The target was the YcgL domain-containing protein I596_163 from Xanthomonadales.

Target sequence: MDCFVYKSVRKNDTYIFLRDEEGFDVLPAPLAEQLGELAFVIALQLSPERKLAREDVNVVMRNLHEQGFHLQLPLPDDSFMMGPS

Starting nanobody, numbered sequentially along the chain: QVQLVESGGGVVQPGRSLRLSCAASGSVSDIATMGWYRQAPGKQRELVASITIAGGLTNYADSVKGRFTISRDNSKNTMYLQMNSLKPEDTAVYYCYAKSRYVDPSRGRRRKDYWGQGTQVTVSS

The two are predicted to dock like this:
């Protein structure tokens, strides 16, 4: 499954994963406004075997399939960092 | 600002090969994707092939799969389209394009696109 990763320029450590390279129309308008300008990071191939640093790949793939995007928010402050949650 | 310079077009017989080149200059670090569109007389412009700069993900039109290969030389900021087994149906003007990595979907503005001037490819006996 193809995946296109973008980073919000204004919101720290905030990423949006898209199913389609130009698939921004799937974003709810309030979310698009909160994210502001996006910068393309990388195109990836996702599979159930792929490991993501902060996310369960199956959750990401389901969101991409069902709604066309997946929002990855910053992790909590470092006091809550315990690896994949 | 990005400038795109194309080369490699020409007239060839069916079954032969051509290689198109597109050199990018200027703010090239701002490019997310490069690729080729083509437009035959009386037809709409169609995507031929594209490649993402980060991740190297390629995409091809069904009509060219197995015959055309897109590639990129990062050290020269140059993209290539190797066109093998050319057919008369491949006759068109080929346009290089590049998409900026920056976009603001909340304002209705799309990614800024850059286009080359086009290069003619003619495949005939």
């Amino acid at each position: 499954m193809d995946c296109f990763v973008y980073k919000s320029v204004r919101k720290n450590d905030t990423y949006i994963f898209l199913r389609d390279e130009e698939g921004f129309d799937v974003l709810p308008a309030p979310l698009a406004e909160q994210l502001g300008e996006l910068a393309f990071v990388i195109a990836l191939q996702l599979s159930p075997e792929r490991k993501l640093a902060r996310e369960d790949v199956n959750v990401v793939m389901r969101n991409l399939h069902e709604q066309g995007f997946h929002l990855q928010l910053p992790l909590p402050d470092d006091s809550f960092m315990m690896g994949p949650s | 600002q990005v400038q795109l310079v194309e080369s490699g077009g020409g007239v060839v017989q069916p079954g032969r090969s051509l290689r198109l080149s597109c050199a990018a200059s200027g703010s090239v670090s701002d490019i997310a994707t490069m690729g080729w569109y083509r437009q035959a007389p009386g037809k709409q412009r169609e995507l031929v092939a594209s490649i993402t700069i980060a991740g190297g993900l390629t995409n091809y039109a069904d009509s060219v799969k197995g015959r055309f290969t897109i590639s990129r030389d990062n050290s020269k900021n140059t993209m290539y389209l190797q066109m093998n087994s050319l057919k008369p149906e491949d006759t068109a003007v080929y346009y290089c394009y590049a998409k900026s990595r920056y976009v603001d979907p909340s304002r209705g503005r799309r990614r800024k696109d850059y286009w080359g001037q086009g290069t003619q490819v003619t495949v005939s006996s």

All structures and effects on binding described here came from computational prediction, not from laboratory tests.

Given A54G in CDR2 and R111G in CDR3, the first design was expected to surpass the starting nanobody in binding the target. Position 54 gave up its packing against target I42 but kept its main-chain hydrogen bond to A43. R111 had hydrogen-bonded to target Y6 and formed a salt bridge with E22; the glycine reached E22 through its backbone instead, and binder K99 and V103 settled against that same glutamate. Removing the arginine may have let the loop sit closer, although the two mutations were not tested separately. This became the working design.

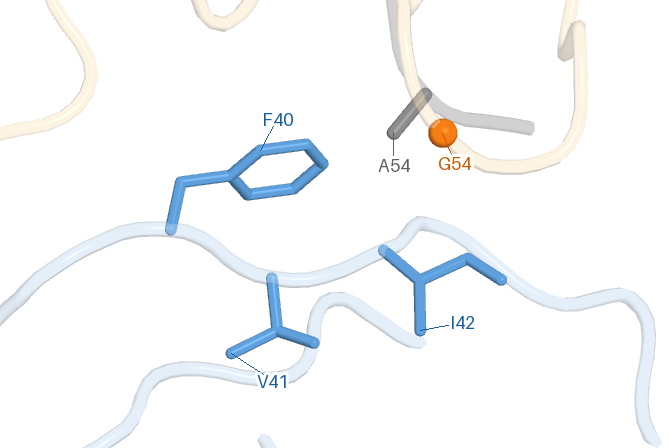
A54G beside target F40, V41 and I42, with the old side chain in gray, the new one in orange and target residues in blue. Only one of the repeated predictions is pictured each time, with dashes for its possible hydrogen bonds; the discussion ignores those that don't recur across predictions.

Provided G54I and V103Y were present, the binder's hold was predicted to loosen greatly. I54 touched target V41 and I42 but lost the main-chain bond to A43. In CDR3, Y103 kept its backbone bond to target L38 and its contacts with Y6 and F24, but lacked the valine's packing against E22 and L38. Either larger side chain could have disturbed the fit, and neither was kept.

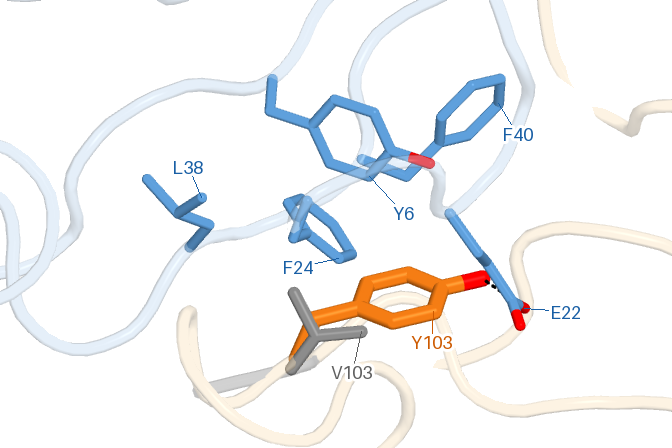
V103Y among target Y6, E22, F24, L38 and F40.

With G111D alone, the binder was modelled as binding far less avidly than the working design. The glycine backbone had hydrogen-bonded to target E22, whereas the mutant could not be placed reliably. A carboxylate beside that glutamate would plausibly be repelled, and any side chain might crowd so close an approach.

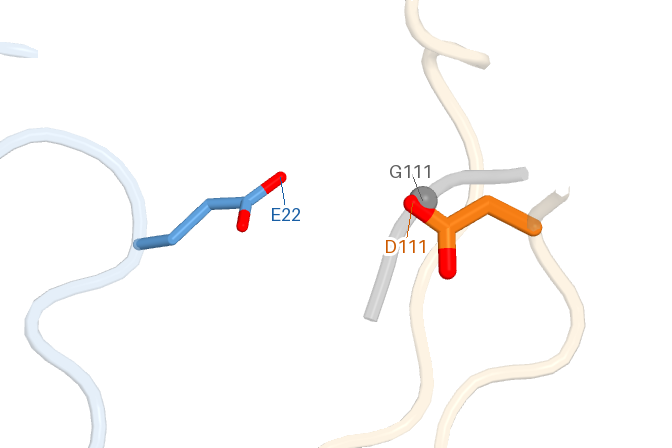
G111D next to target E22.

R101Y, in CDR3, was expected to weaken the complex severely. R101 had lain against target F40, paired with it main chain to main chain, and made a further hydrogen bond to its backbone. No trustworthy pose emerged for the mutant. Tyrosine presumably could not reproduce the flexible reach and hydrogen bonding of arginine.

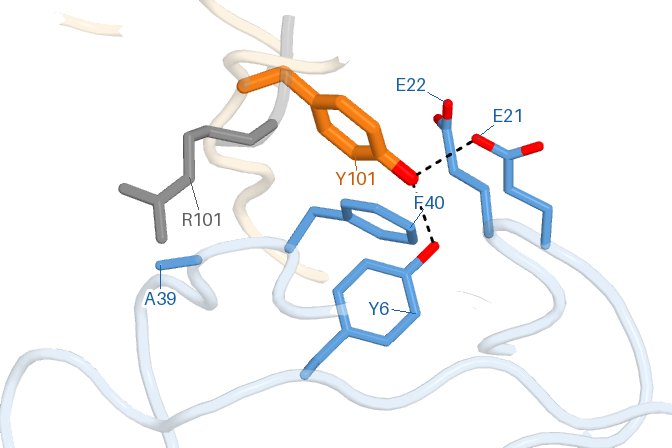
R101Y with target Y6, E21, E22, A39 and F40.

Given Y102F and S106T, both in CDR3, the variant was expected to fall short of the working design. The new residues kept the old partners: target V9, E37 and A39 for position 102, and the target's helical A32 and E33 for 106. Nearby contacts shifted, with binder K99 and V103 losing their packing against target E22, and binder D104 leaving target E37. The contacts did not reveal whether the missing hydroxyl or the added methyl was responsible.

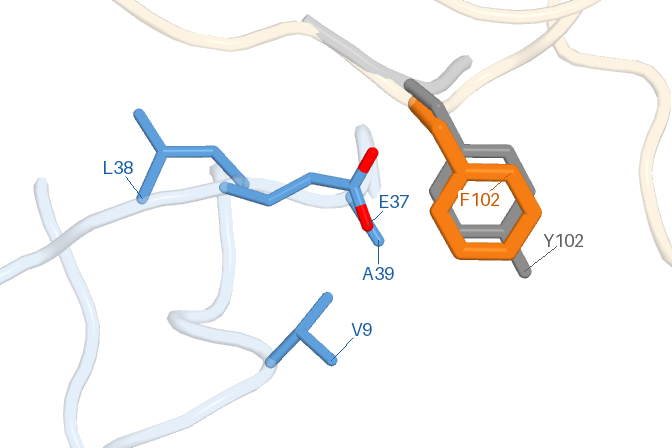
Y102F against target V9, E37, L38 and A39.

Once K99L was introduced at the base of CDR3, the predicted hold loosened sharply. Leucine still rested against target E22, as lysine had, but binder V103 and R110 lost their packing there. With target E21 and E22 forming an acidic patch, the likeliest cost was the lost positive charge.

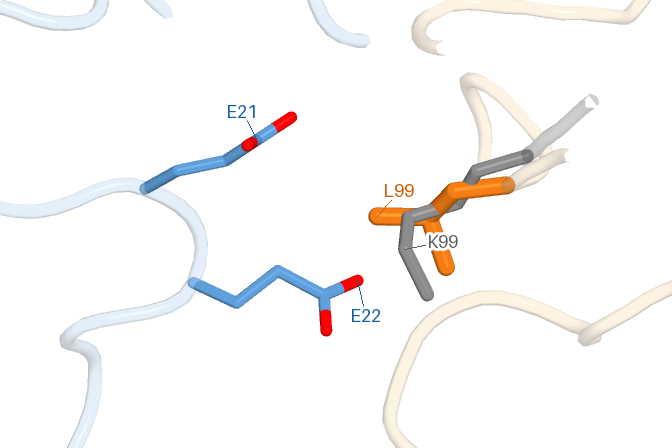
K99L beside target E21 and E22.

With G54V and D113I, the binder was predicted to bind more avidly. V54 restored packing against target I42 while preserving the main-chain bond to A43, which the earlier isoleucine had lost. Valine favors extended backbones and seemed well suited to this target strand. Position 113, in CDR3, made no steady target contact before or after, though an indirect contribution could not be excluded. Elsewhere, binder K99 gained a salt bridge to target E21, and binder Y102 lost touch with target V9. Both mutations entered the working design.

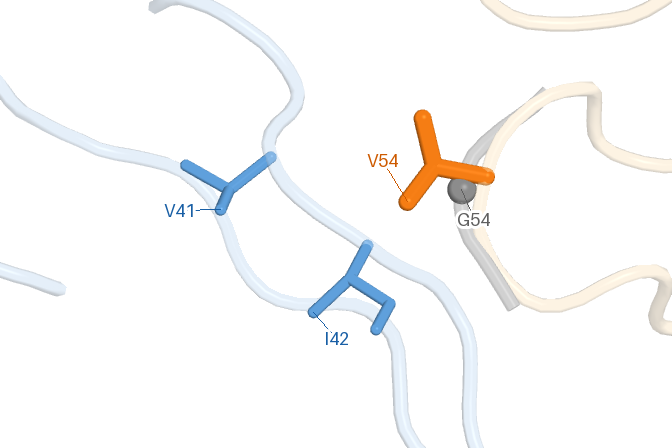
G54V alongside target V41 and I42.

V103I, made alone, was expected to strengthen the complex. Isoleucine met the same target residues as valine, Y6, E22, F24 and L38, and retained the backbone bond to L38. Its extra carbon probably filled this largely hydrophobic site better, without the bulk of a tyrosine ring. Binder R110 also traded its salt bridge with target E22 for one with D25 and came to lie against F24. I103 was carried forward.

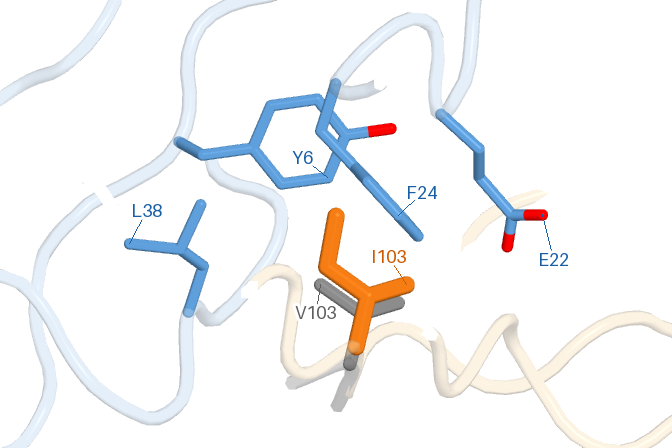
V103I among target Y6, E22, F24 and L38.

Given G55F in CDR2 and R109I in CDR3, the variant was expected to fall far short of the new working design. G55 had only grazed target I42 and A43. The phenylalanine engaged I42, but binder T52 came away from target F40 and A43, and binder T33 lost its hydrogen bond to target E21, suggesting that the ring displaced its neighbors. Meanwhile, R109's salt bridge to target E37 gave way to a glancing contact with F24. Either change could have been costly.

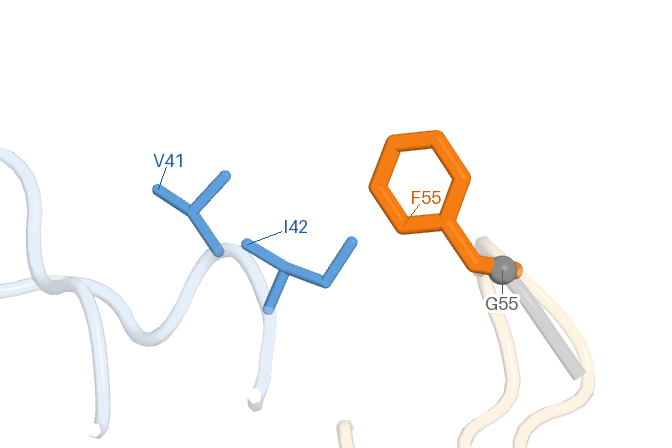
G55F near target V41 and I42, with the old binder laid onto the new pose.

Provided K99D and P105W were present, the hold was predicted to slacken drastically. K99 had by now formed salt bridges with target E21 and E22, while P105, in CDR3, had nestled against target F24, L27 and L38. The variant had no dependable pose. Charge reversal beside the glutamates and an indole in place of a compact proline were both plausible causes.

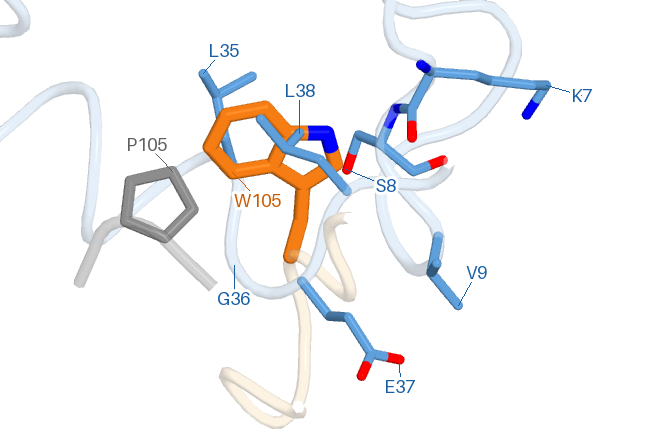
P105W laid onto the earlier design's pose, near target K7, S8, V9 and L35 through L38.

With L57Q and P105V, the modelled binder bound much less avidly. L57, in CDR2, had spread across target D2, F4, A43 and Q45, and P105 had occupied its hydrophobic patch, but the new contacts were too uncertain to read. Glutamine may have been too polar for the surface around target F4, or valine may have released a bend that proline had fixed.

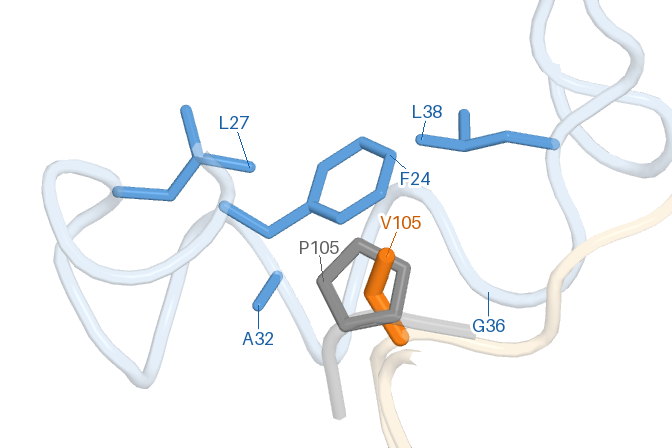
P105V with target F24, L27, A32, G36 and L38.

V54F together with the reversion I103V was expected to weaken the complex. F54 kept target I42 and the backbone bond to A43, but lost a contact with V41 that V54 made in the working design. V103 retained the isoleucine's partners, while binder P105 slipped from target L27. Since valine had already done less well at 103, the reversion might have explained the result without any harm from the phenylalanine.

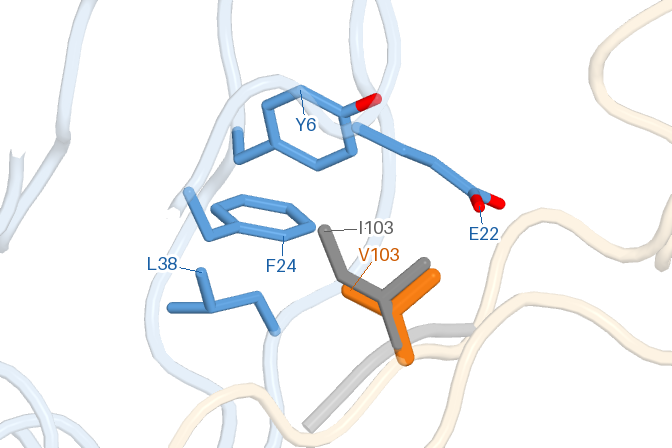
I103V among target Y6, E22, F24 and L38.

Given L57T and R101Y, the variant was expected to trail the working design by a wide margin. It could not be positioned with confidence, so nothing showed what replaced the leucine's packing around target F4 or the arginine's bonds to F40. R101Y had been very damaging alone, which left the effect of the shorter threonine unresolved.

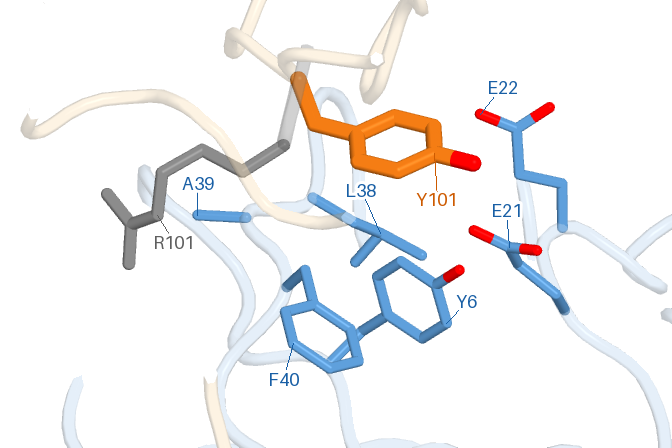
R101Y laid onto the earlier design's pose, with target Y6, E21, E22, L38, A39 and F40.

When I103V was paired with D104H in CDR3, the predicted hold loosened greatly. V103 kept its backbone bond to target L38 but no longer packed against E22 or L38. H104 touched target G36 as well as the aspartate's partner, E37, yet binder P105 lost target L27, and binder R110 lost target F24 and D25. The added contact apparently could not offset a less well seated loop.

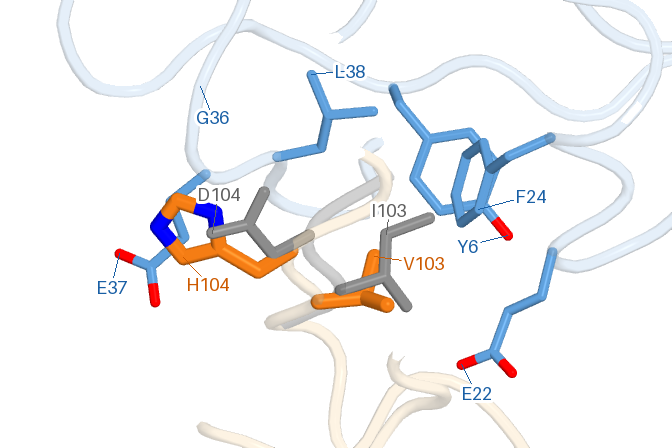
I103V and D104H with target Y6, E22, F24, G36, E37 and L38.

With Y102N and R110F, the binder was predicted to bind far less avidly. Y102 had covered target E37 and A39, and R110 had combined a hydrogen bond to the target's E22 backbone, packing against F24 and a salt bridge to D25. No reliable arrangement was found for the variant. Asparagine offered less packing surface and phenylalanine could make neither polar interaction, so both may have contributed.

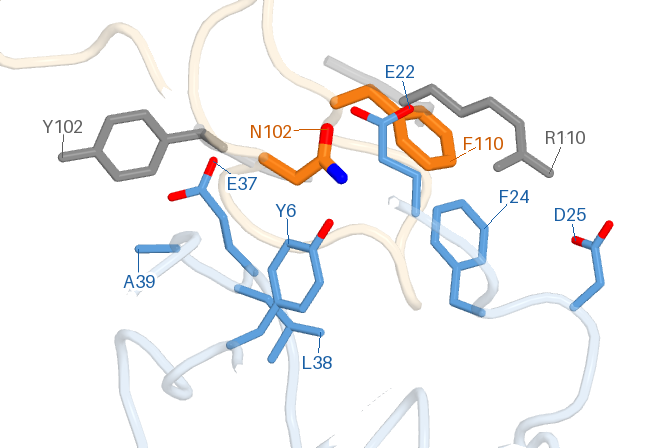
Y102N and R110F laid onto the earlier design's pose, near target E22, F24, D25, E37 and A39.

P105Y with G111K was expected to weaken the complex severely. The proline had sat against target F24, L27 and L38, and the glycine had bonded to E22, but their replacements could not be placed with any certainty. Although lysine might seem a natural partner for that glutamate, the result was consistent with position 111 preferring no side chain. The tyrosine could equally have been responsible.

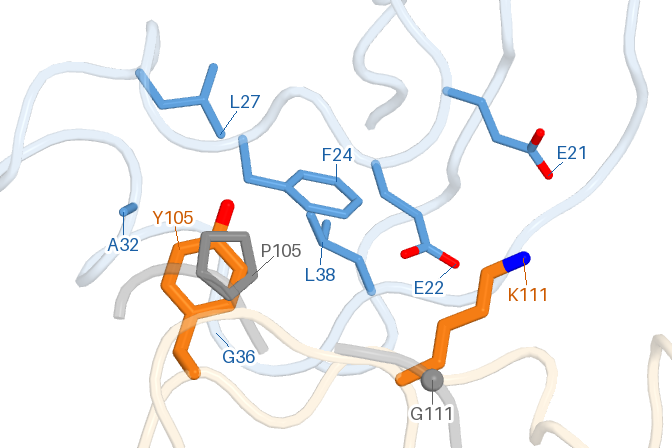
P105Y and G111K with target E21, E22, F24, L27 and L38.

Given T52Y in CDR2 and P105Y, the variant was expected to fall far below the working design in binding. Y52 kept the threonine's contacts with target F40 and A43 and added packing and a hydrogen bond to E21. However, binder T33 lost its own bond to that glutamate, and binder V54 lost target V41 and the main-chain bond to A43. Y105 lay against target F24 and D25, leaving L27 and L38. The rings seemed to gain contacts at the expense of established ones.

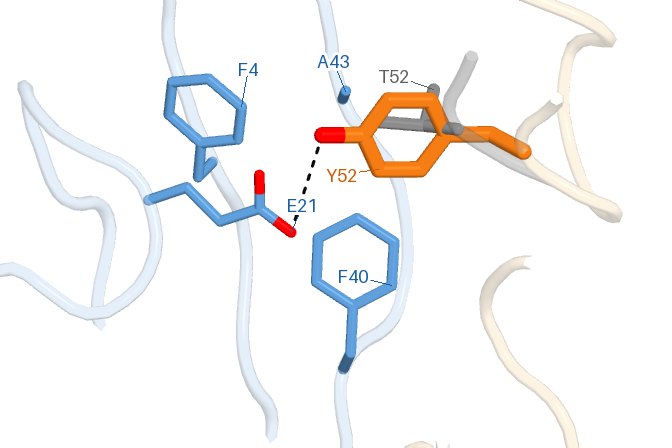
T52Y beside target F4, E21, F40 and A43.

Provided T33N was present in CDR1, the hold was predicted to loosen markedly. Asparagine still hydrogen-bonded to target E21 but lacked the threonine's packing against it, and binder K99 lost its salt bridge to target E22. The branched threonine may have helped organize this acidic corner, though such modest contact changes only partly explained so large an effect.

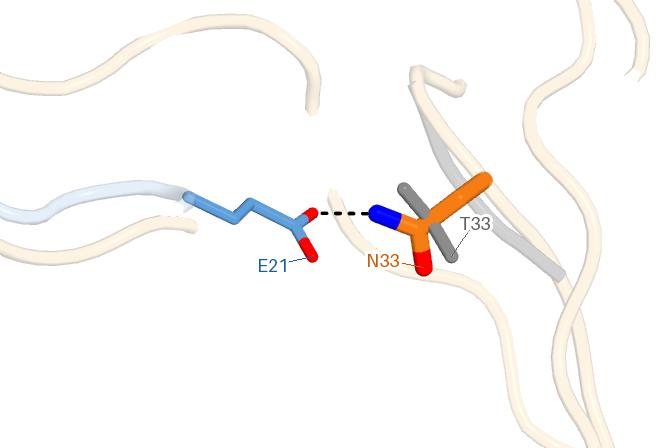
T33N next to target E21.

The best design overall therefore carried A54V, V103I, R111G and D113I. It had a confidently modelled interface and was predicted to bind far better than the starting nanobody.

Final sequence: QVQLVESGGGVVQPGRSLRLSCAASGSVSDIATMGWYRQAPGKQRELVASITIVGGLTNYADSVKGRFTISRDNSKNTMYLQMNSLKPEDTAVYYCYAKSRYIDPSRGRRGKIYWGQGTQVTVSS

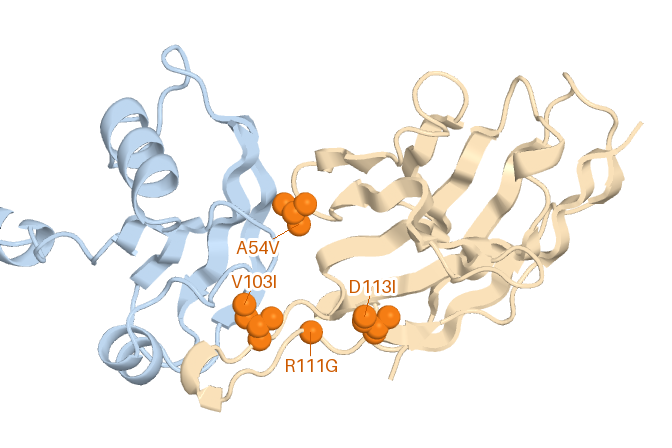
The whole final complex, with the target in pale blue, the binder in pale orange and the side chains that differ from the start as orange spheres.

Taken together, the predictions favored a binder that paired its backbone with the target's strands: binder 54 with target A43, binder 101 with target F40, and binder 103 with target L38. Around those bonds they favored moderately sized hydrophobic side chains, most clearly isoleucine at 103 against target Y6, F24 and L38. Binder V54, L57, Y102 and P105 supplied further packing, although the evidence for each came only from paired mutations.

At the target's acidic E21, E22 and D25, the predictions favored lysine at binder 99, threonine at 33, glycine at 111 and, less certainly, arginine at 110, while arginine at 101 held target F40. They argued against removing the positive charge at 99, putting an acid at 111 or replacing the arginine at 101 with tyrosine. Designs with a new aromatic ring at 52, 55, 103 or 105 also fared poorly, always alongside another mutation, so the modelled preference was for small gains in fit that left the backbone bonds intact.